The target is the protein translation factor SUI1 homolog from Mesangiospermae.

Target sequence: MSDLDIQIPTAFDPFSEANAGDSGAAAGSKDYVHVRIQQRNGRKSLTTVQGLKKEFSYNKILKDLKKEFCCNGTVVQDPELGQVIQLQGDQRKNVSNFLVQAGIVKKEHIKIHGF

Starting antibody Fv, with each chain numbered sequentially: VH: EVQLQQSGAELVKPGASVKLSCTASGFSRKLRLAHWVKQRPEQGLEWIGRIIVLLDSTKYDPKFQGKATITADTSSNTAYLQLSSLTSEDTAVYYCARILEEDYWGQGTTLTVSS VL: DIVLTQSQKFMSTSVGDRVSVTCKASQNIGSYLAWYQQKPGQSPKALIYSASSRFSGVPDRFTGSGSGTDFTLTISNVQSEDLAEYFCQQDYSEVYTFGGGTKLEIK

In silico complex, binder last:
């Protein structure tokens, strides 16, 4: 069927494209939330969300995302990135829309990667 | 089809408190974000604050710190604006709004503070 | 707070004309500016977001321009139903602010 629990993936790299494309901000620029897809050989894709404000409860956000999208997910702690939300499947469009509609992130502050 | 329905007009005495309400109805699944805006004649529009309902996260214009308290009740799909220590300066129309790509505004609630 | 100044409080125009409403920010706000229309007796209605993008259902005759500190809402081919007060609003800060408004009269 599907994985019963999402494990922390060993091939996780939340910064690979963001480092390349997140150089130099002009005056008036804001930090971005990055929504990425990670393809896995022979397994379902993994969607990651990085850069949410650290004062927000990631566990509350994750709980609603899992309920809304009927998918597995977890919050992982990265030494440099802080907390990262991981969702099973390609949820990039769904999670981006959810975050905007909830007022958690402005649409212009979300970068969707992998297409 | 989506509507923000606000509570009826209020006439109150100086020094009292009042709690105005804003209920989402129609096709929307849940009220997730609410802004409150004050409008006095000749003063234009003043942003009071907003609540991110999922996170119970509020932000206020400093001018309204201590005057306004914004809350929400997810079970009733309703946001509230409580105003304390009312004075004649609080006499205004108060709007609730969801300010996103699809902008929705309530009809406004007239508050009159009179001795 | 970021102060938005609409120097023209009142403007008068005629049907078919072109009119421009200006808004000046007290600091660089990039393109984080919206325009609102409020017709007499009605709630505000959003016209423009991100300085130049129209909300769904807003006629093409409403055009937003500018960035940084100087912004303009242009109404071409003015119609009688454009009688309203127009407000700019910034969402660069988490604390939103509005301009003082510009009342457009149609002769």
């Amino acid at each position: 069927m599907s994985d019963l629990d999402i494990q922390i993936p060993t091939a996780f790299d939340p910064f690979s494209e963001a480092n390349a494309g997140d150089s130099g901000a002009a005056a008036g620029s804001k930090d971005y939330v990055h929504v990425r897809i990670q393809q896995r050989n022979g397994r379902k894709s993994l969607t990651t969300v990085q850069g949410l404000k650290k004062e927000f409860s990631y566990n509350k956000i994750l709980k609603d995302l899992k309920k809304e999208f009927c998918c597995n997910g977890t919050v992982v702690q990265d030494p440099e990135l802080g907390q990262v939300i991981q969702l099973q499947g390609d949820q990039r469009k769904n999670v981006s829309n959810f975050l905007v509609q909830a007022g958690i992130v402005k649409k212009e502050h979300i970068k969707i990667h992998g297409f | 089809e989506v509507q923000l329905q606000q509570s009826g007009a209020e006439l109150v005495k100086p020094g009292a408190s009042v709690k105005l309400s804003c209920t989402a109805s129609g096709f929307s699944r849940k009220l997730r974000l609410a802004h409150w805006v004050k409008q006095r004649p000749e003063q234009g529009l003043e942003w009071i604050g907003r609540i991110i309902v999922l996170l119970d996260s509020t932000k206020y214009d400093p001018k309204f710190q201590g005057k306004a308290t914004i809350t929400a009740d997810t079970s009733s799909n309703t946001a509230y604006l409580q105003l304390s220590s009312l004075t004649s300066e609080d006499t205004a129309v108060y709007y609730c709004a969801r300010i996103l790509e699809e902008d929705y505004w309530g009809q406004g609630t007239t508050l009159t503070v009179s001795s | 707070d970021i102060v938005l100044t609409q120097s023209q409080k009142f403007m008068s125009t005629s049907v078919g004309d072109r009119v421009s409403v200006t808004c000046k920010a007290s600091q660089n706000i990039g393109s984080y500016l919206a325009w609102y229309q409020q017709k007499p007796g009605q709630s505000p209605k959003a016209l423009i977001y991100s300085a130049s993008s129209r909300f769904s259902g807003v006629p093409d005759r409403f055009t937003g321009s500018g960035s940084g500190t100087d912004f303009t809402l242009t109404i071409s081919n003015v119609q009688s139903e454009d009688l309203a007060e127009y407000f700019c609003q910034q969402d660069y800060s988490e604390v939103y602010t509005f301009g003082g408004g510009t009342k457009l009269e149609i002769k």

All structures and outcomes described here are computed predictions, not experimental measurements.

## Mutant 1

What's the predicted binding verdict on heavy L54T?

Result: Favorable, with stronger binding predicted. In CDR-H2, leucine rests against target Ile61, Asp64 and Phe98. Threonine trades Phe98 for Ile104 and adds a hydrogen bond to Asp64. A few packing contacts disappear elsewhere, but a small hydroxyl side chain probably suits this partly acidic spot better. This mutant becomes the current lead.

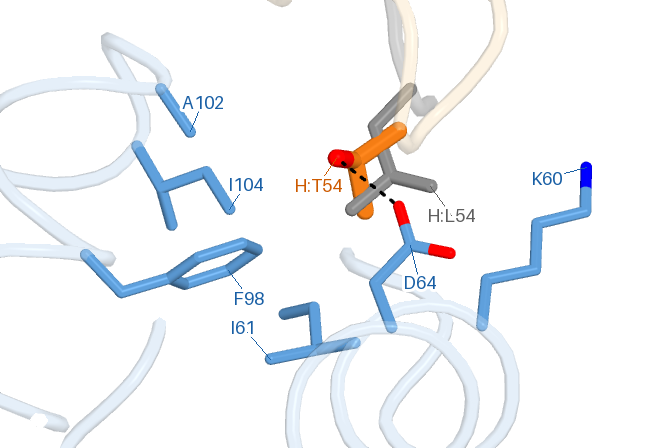
Heavy L54T, with the old side chain gray, the new one orange, and target residues including Ile61, Asp64 and Ile104 blue. Only one of the repeated predictions is pictured each time, with dashes for its possible hydrogen bonds; a bond that most other predictions lack is treated as absent in the text.

## Mutant 2

Is heavy K30R/R32K with light S50R expected to increase affinity for the target?

Result: Yes, an increase is expected. Heavy Arg30 (CDR-H1) and light Arg50 (CDR-L2) replace residues that hardly reach the target, forming salt bridges to its Asp64 and Glu108, respectively. Heavy Lys32 preserves the bridge to target Glu68. The added charge pairs may outweigh placing Arg30 near target Lys67, though no change is tested alone. All three carry forward.

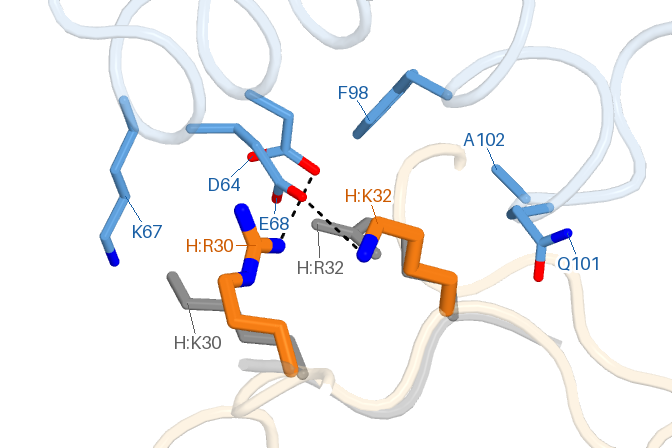
Heavy K30R/R32K beside target Asp64, Lys67 and Glu68.

## Mutant 3

If heavy R30K/V53P/E101D were made, would it lose grip on the target?

Result: Yes, its predicted grip loosens greatly. In the current lead, heavy Arg30 and Glu101 (CDR-H3) pair with target Asp64 and Lys107, while heavy Val53 (CDR-H2) makes no lasting contact. The mutant cannot be placed reliably, so its contacts offer no explanation.

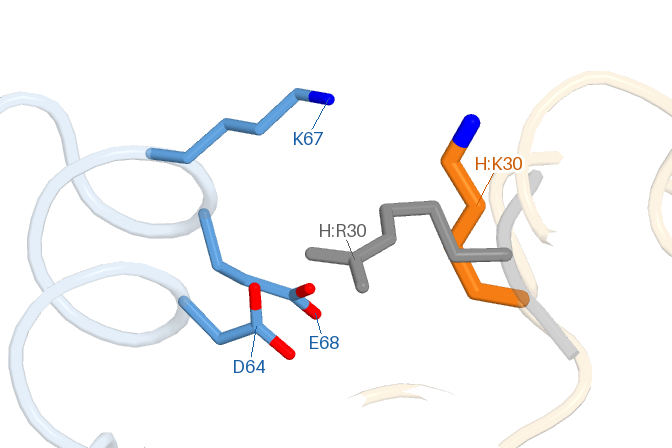
Heavy R30K, overlaid on the lead's pose, near target Asp64, Lys67 and Glu68.

## Mutant 4

Does light F55H/Y92K strengthen or weaken the complex?

Result: It strengthens the modelled complex. Neither position, in CDR-L2 and CDR-L3 respectively, touches the target consistently before or after. Heavy Leu33 gains contact with target Ala102, but the contacts do not clearly explain the improvement. Both changes join the current lead.

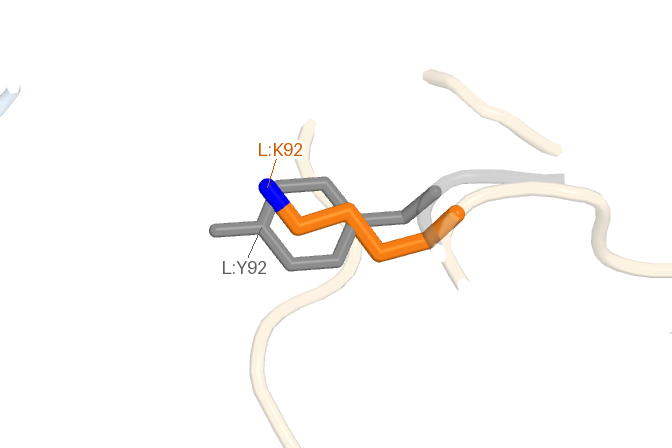
Light Y92K, with no target residue close enough to draw.

## Mutant 5

What does heavy L33P/R98H with light D91E do to affinity?

Result: It sharply reduces predicted affinity. Heavy Pro33 still meets target Ala102 and Gly103, but heavy His98 lacks arginine's hydrogen bond to target Gln101. Light Glu91 keeps the backbone hydrogen bond to target Lys106 without the salt bridge. The binder shifts, and heavy Lys32 parts from target Glu68. These polar losses plausibly add up, and the lead stands.

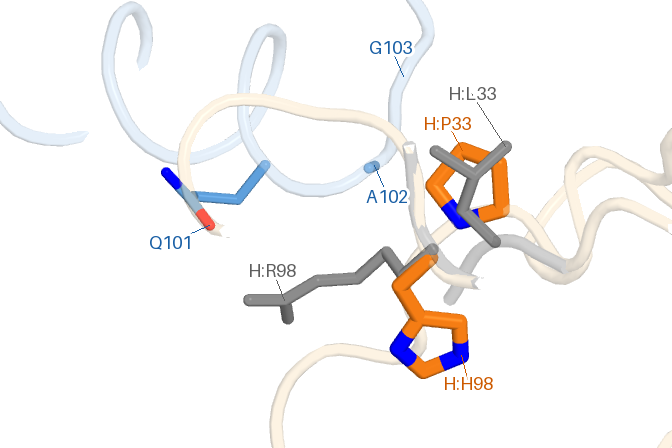
Heavy L33P/R98H near target Gln101, Ala102 and Gly103, with the old binder overlaid on the new pose.

## Mutant 6

What's the binding verdict on heavy R30N/L55P?

Result: Unfavorable, with much weaker binding predicted. Heavy Arg30 only grazes the target in the current lead, and asparagine finds no stable partner. Heavy Pro55 keeps leucine's contacts with target Phe56 and Ile61 and adds Ile104, but heavy Leu33 leaves target Ala102 and Gly103. Proline may distort CDR-H2, although either change could be responsible.

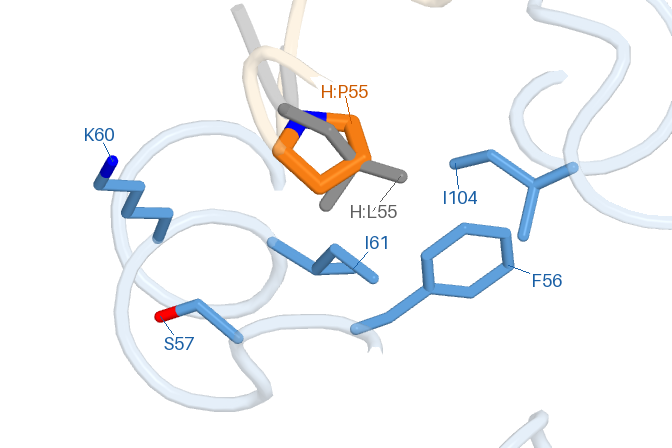
Heavy L55P beside target Phe56, Ile61 and Ile104.

## Mutant 7

Is heavy T54E expected to increase affinity?

Result: No; a large decrease is expected. Threonine hydrogen-bonds to target Asp64 beside the nonpolar Ile61 and Ile104. Glutamate yields no trustworthy binding arrangement, probably because it brings a longer, negatively charged side chain up against another acid.

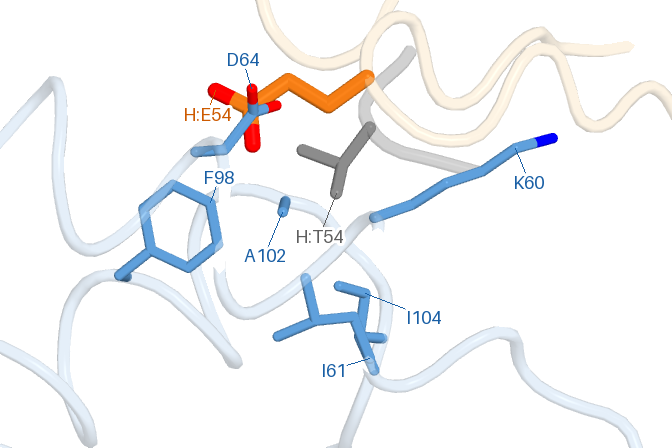
Heavy T54E, overlaid on the lead's pose, near target Ile61, Asp64 and Ile104.

## Mutant 8

Would a mutant carrying heavy K32Y and light R50S lose grip?

Result: Yes, its grip is predicted to loosen. Heavy Tyr32 still lies against target Phe98 and Ala102, but offers Glu68 a hydrogen bond in place of lysine's salt bridge. Light Ser50 gives up what is now only a glancing contact with target Glu108. The binder shifts, and light Tyr32 loses its hydrogen bond to that glutamate. Removing positive charges near these acids may be the cost.

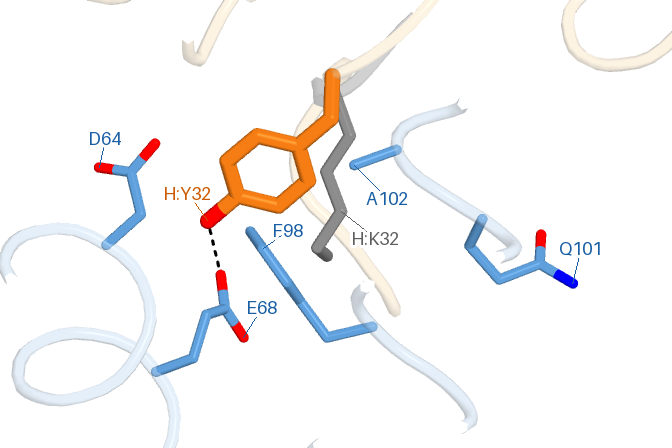
Heavy K32Y beside target Asp64, Glu68, Phe98 and Ala102.

## Mutant 9

Does heavy L33N/L55F strengthen or weaken the complex?

Result: It greatly weakens the modelled complex. Heavy Phe55 adds target Lys60 and Ile104 to leucine's contacts, while heavy Asn33 exchanges contact with target Gly103 for a hydrogen bond to the Gln101 backbone. Meanwhile, heavy Arg98 and Leu100 lose target Gln101, and heavy Glu101 loses its salt bridge to target Lys107. The gains apparently cannot offset this disturbance of CDR-H3.

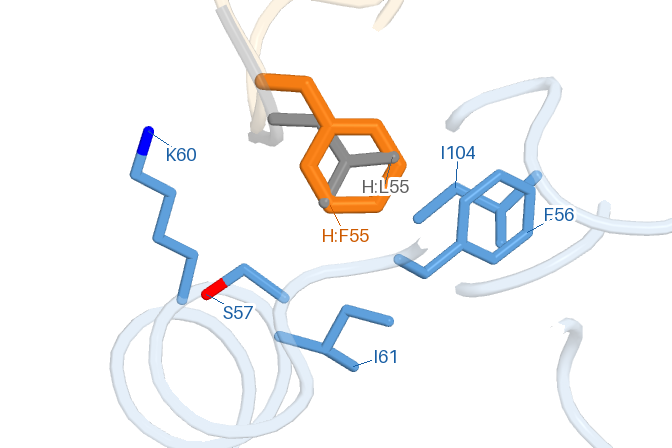
Heavy L55F beside target Phe56, Lys60, Ile61 and Ile104.

## Mutant 10

A basic question: what does light Y32M/D91N do to affinity?

Result: It reduces predicted affinity. In CDR-L1, Met32 still touches target Lys106 but lacks tyrosine's hydrogen bonds to target Glu108 and His109. Neutral light Asn91 retains the backbone hydrogen bond to Lys106 and forfeits the salt bridge. Either loss could matter on this charged target loop.

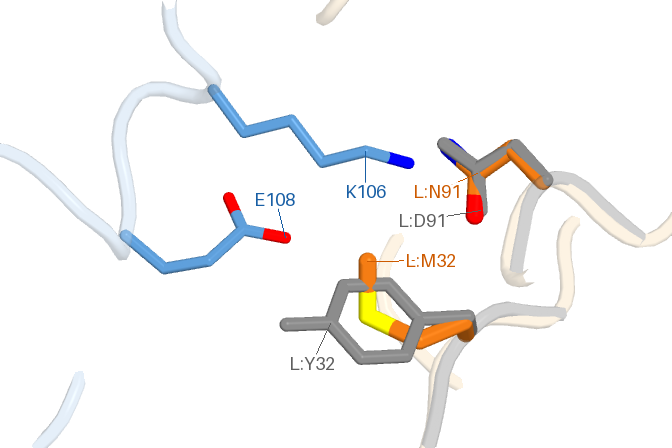
Light Y32M/D91N near target Lys106 and Glu108, with the old binder overlaid on the new pose.

## Mutant 11

What's the binding verdict on heavy L33G with light R50N?

Result: Unfavorable, with far weaker binding expected. Glycine has no side chain to replace leucine's packing against target Ala102 and Gly103, and heavy Arg98 and Leu100 disengage from target Gln101. Light position 50 merely brushes target Glu108 either way. The contact losses cluster around the heavy change, though its effect is not isolated.

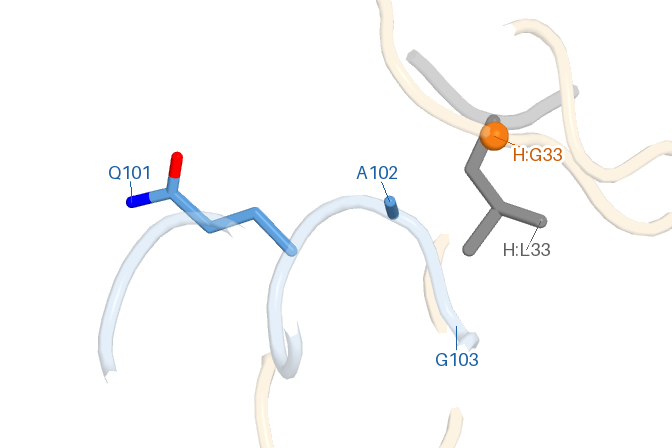
Heavy L33G beside target Gln101, Ala102 and Gly103.

## Mutant 12

Is heavy L33R expected to increase affinity?

Result: No; a steep decrease is expected. Like asparagine, arginine keeps target Ala102, loses Gly103 and hydrogen-bonds to the Gln101 backbone. Again, heavy Arg98 and Leu100 release target Gln101, and the salt bridge from heavy Glu101 to target Lys107 breaks. Here one change suffices, suggesting that leucine's fit helps keep CDR-H3 seated.

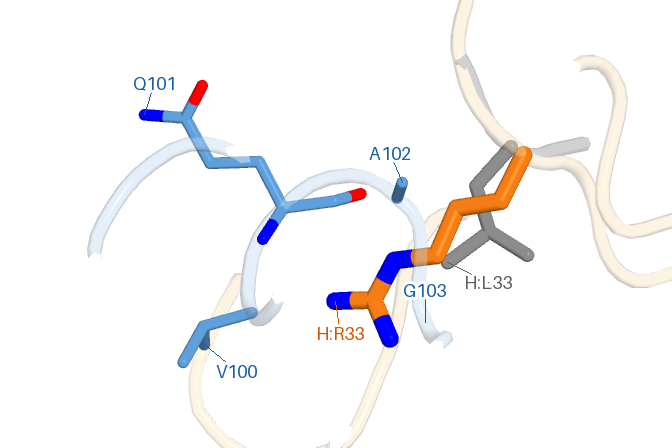
Heavy L33R beside target Val100, Gln101, Ala102 and Gly103.

## Mutant 13

If heavy R30P/L33I with light E94Y were made, would it lose grip?

Result: Yes, a much looser grip is predicted. In the current lead, heavy Leu33 sits against target Ala102 and Gly103, while heavy Arg30 and light Glu94 only skim the target. No dependable structure of the mutant complex emerges, leaving the cause unresolved.

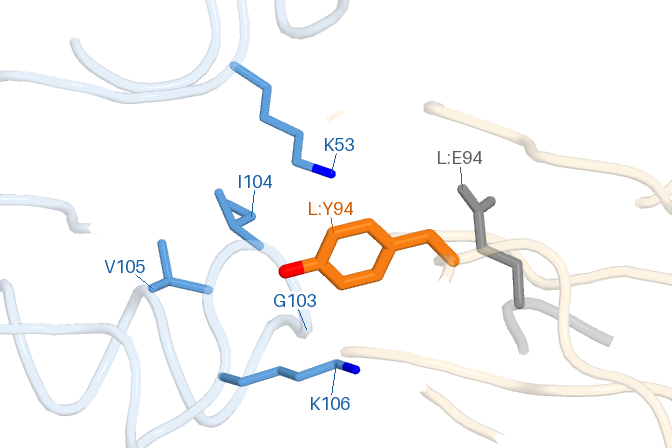
Light E94Y near target Lys53, Gly103 and Lys106.

## Mutant 14

Does heavy K32P/T54L/D56G strengthen or weaken the complex?

Result: It weakens the predicted complex. Heavy Pro32 loses the salt bridge to target Glu68, heavy Leu54 the hydrogen bond to target Asp64, and heavy Gly56 a faint contact with target Lys60. Heavy Leu33 and Arg98 also lose their partners. Heavy Arg29 picks up Glu68, perhaps compensating in part.

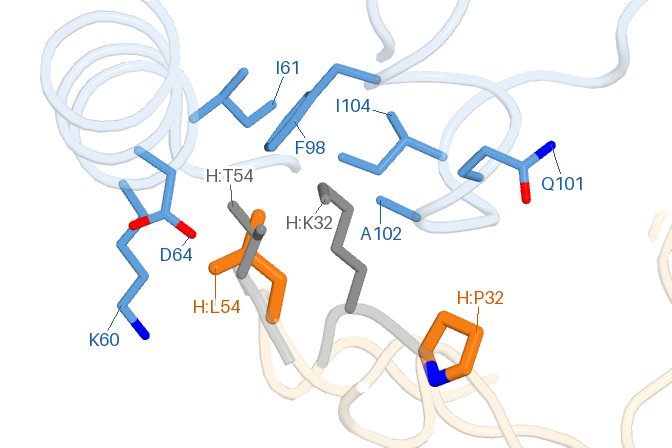
Heavy K32P/T54L near target Asp64, Phe98, Gln101 and Ala102.

## Mutant 15

What does heavy K32G/T54I/R98K do to affinity?

Result: It greatly reduces computed affinity. Heavy Gly32 gives up the salt bridge to target Glu68 and most of lysine's packing. Heavy Ile54 adds contact with target Phe98 but has no hydroxyl for Asp64. Heavy Lys98 preserves the hydrogen bond to target Gln101. Losing the bonds to both acids is a plausible cause.

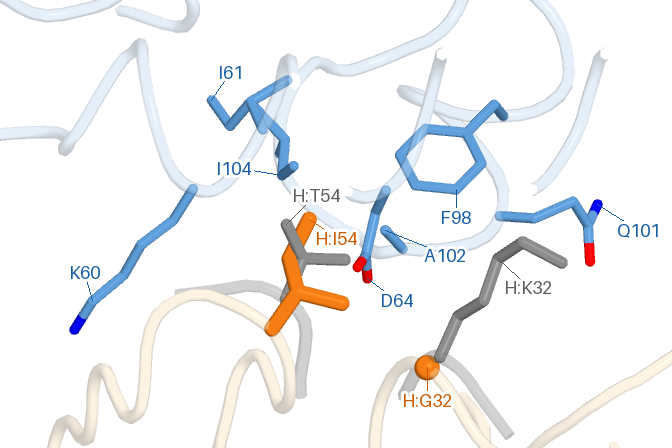
Heavy K32G/T54I near target Ile61, Asp64, Phe98 and Ala102.

## Mutant 16

What's the binding verdict on heavy E101D with light D91W?

Result: Unfavorable, with weaker binding predicted. The shorter heavy Asp101 touches target Val100 instead of pairing with Lys107. Bulky light Trp91 loses both the salt bridge and the backbone hydrogen bond to target Lys106. The binder shifts, and CDR-H3 lets go of target Gln101. These lysines seem to need acids of suitable reach.

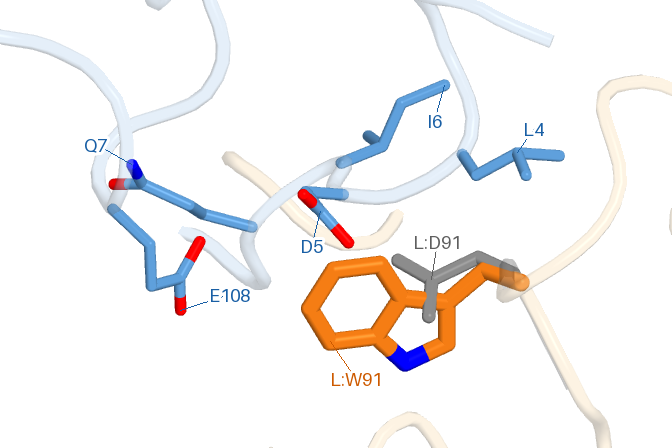
Light D91W near target Leu4 to Gln7 and Glu108, with the old binder overlaid on the new pose.

## Mutant 17

Is heavy L55F/E101G expected to increase affinity?

Result: No; a decrease is expected. Heavy Phe55 keeps target Phe56 and Ile61 and adds Ile104, but heavy Gly101 cannot form the salt bridge to target Lys107. The binder moves, and heavy Arg98 loses its hydrogen bond to target Gln101. Extra nonpolar contact appears not to repay these losses.

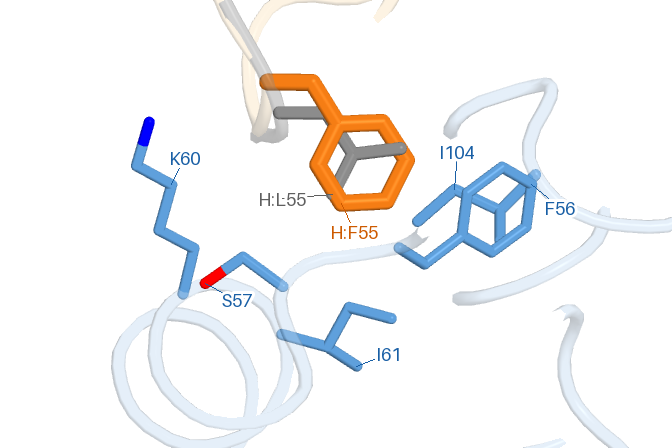
Heavy L55F near target Phe56, Ile61 and Ile104.

## What this target wants

The best design is mutant 4, which carries heavy K30R/R32K/L54T and light S50R/F55H/Y92K. Its interface is modelled with confidence, and it is predicted to bind far better than the starting Fv.

Final sequence: VH: EVQLQQSGAELVKPGASVKLSCTASGFSRRLKLAHWVKQRPEQGLEWIGRIIVTLDSTKYDPKFQGKATITADTSSNTAYLQLSSLTSEDTAVYYCARILEEDYWGQGTTLTVSS VL: DIVLTQSQKFMSTSVGDRVSVTCKASQNIGSYLAWYQQKPGQSPKALIYRASSRHSGVPDRFTGSGSGTDFTLTISNVQSEDLAEYFCQQDKSEVYTFGGGTKLEIK

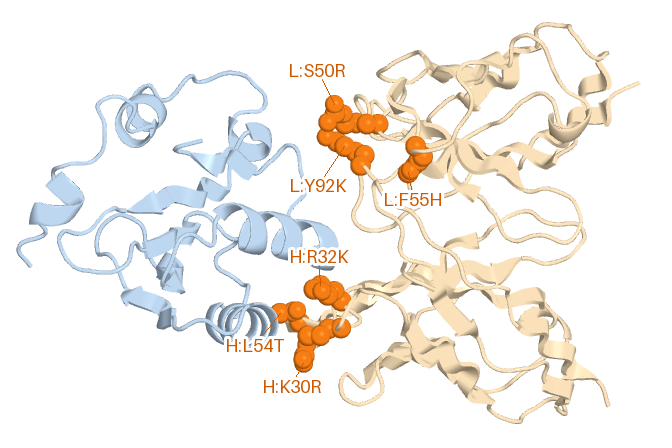
The final complex, with the target pale blue, the binder pale orange and side chains that differ from the start as orange spheres.

Along the target helix bearing Asp64 and Glu68, the predictions favor a small hydrogen-bond donor, threonine, at heavy 54 and a positive side chain at heavy 32. Beside these, they favor aliphatic packing: heavy Leu55 on target Phe56 and Ile61, heavy Ile52 on target Gly103, and heavy Leu33 on target Ala102 and Gly103. Target Gln101 takes a hydrogen bond from heavy Arg98 and packing from heavy Leu100.

On the target loop from Lys106 to His109, the favored partners are acids for the lysines, with light Asp91 facing Lys106 and heavy Glu101 facing Lys107. Light Tyr32 supplies hydrogen bonds to target Glu108 and His109.

The predictions argue most directly against glutamate at heavy 54 and arginine at heavy 33, each tested alone. They also disfavor every combination tried that replaces heavy Leu33, alters either lysine-binding acid, or puts proline or glycine into the heavy loops, although individual blame there is uncertain. Overall, they favor keeping the bonds to target Asp64, Glu68, Gln101, Lys106 and Lys107 over gaining new contacts at their expense.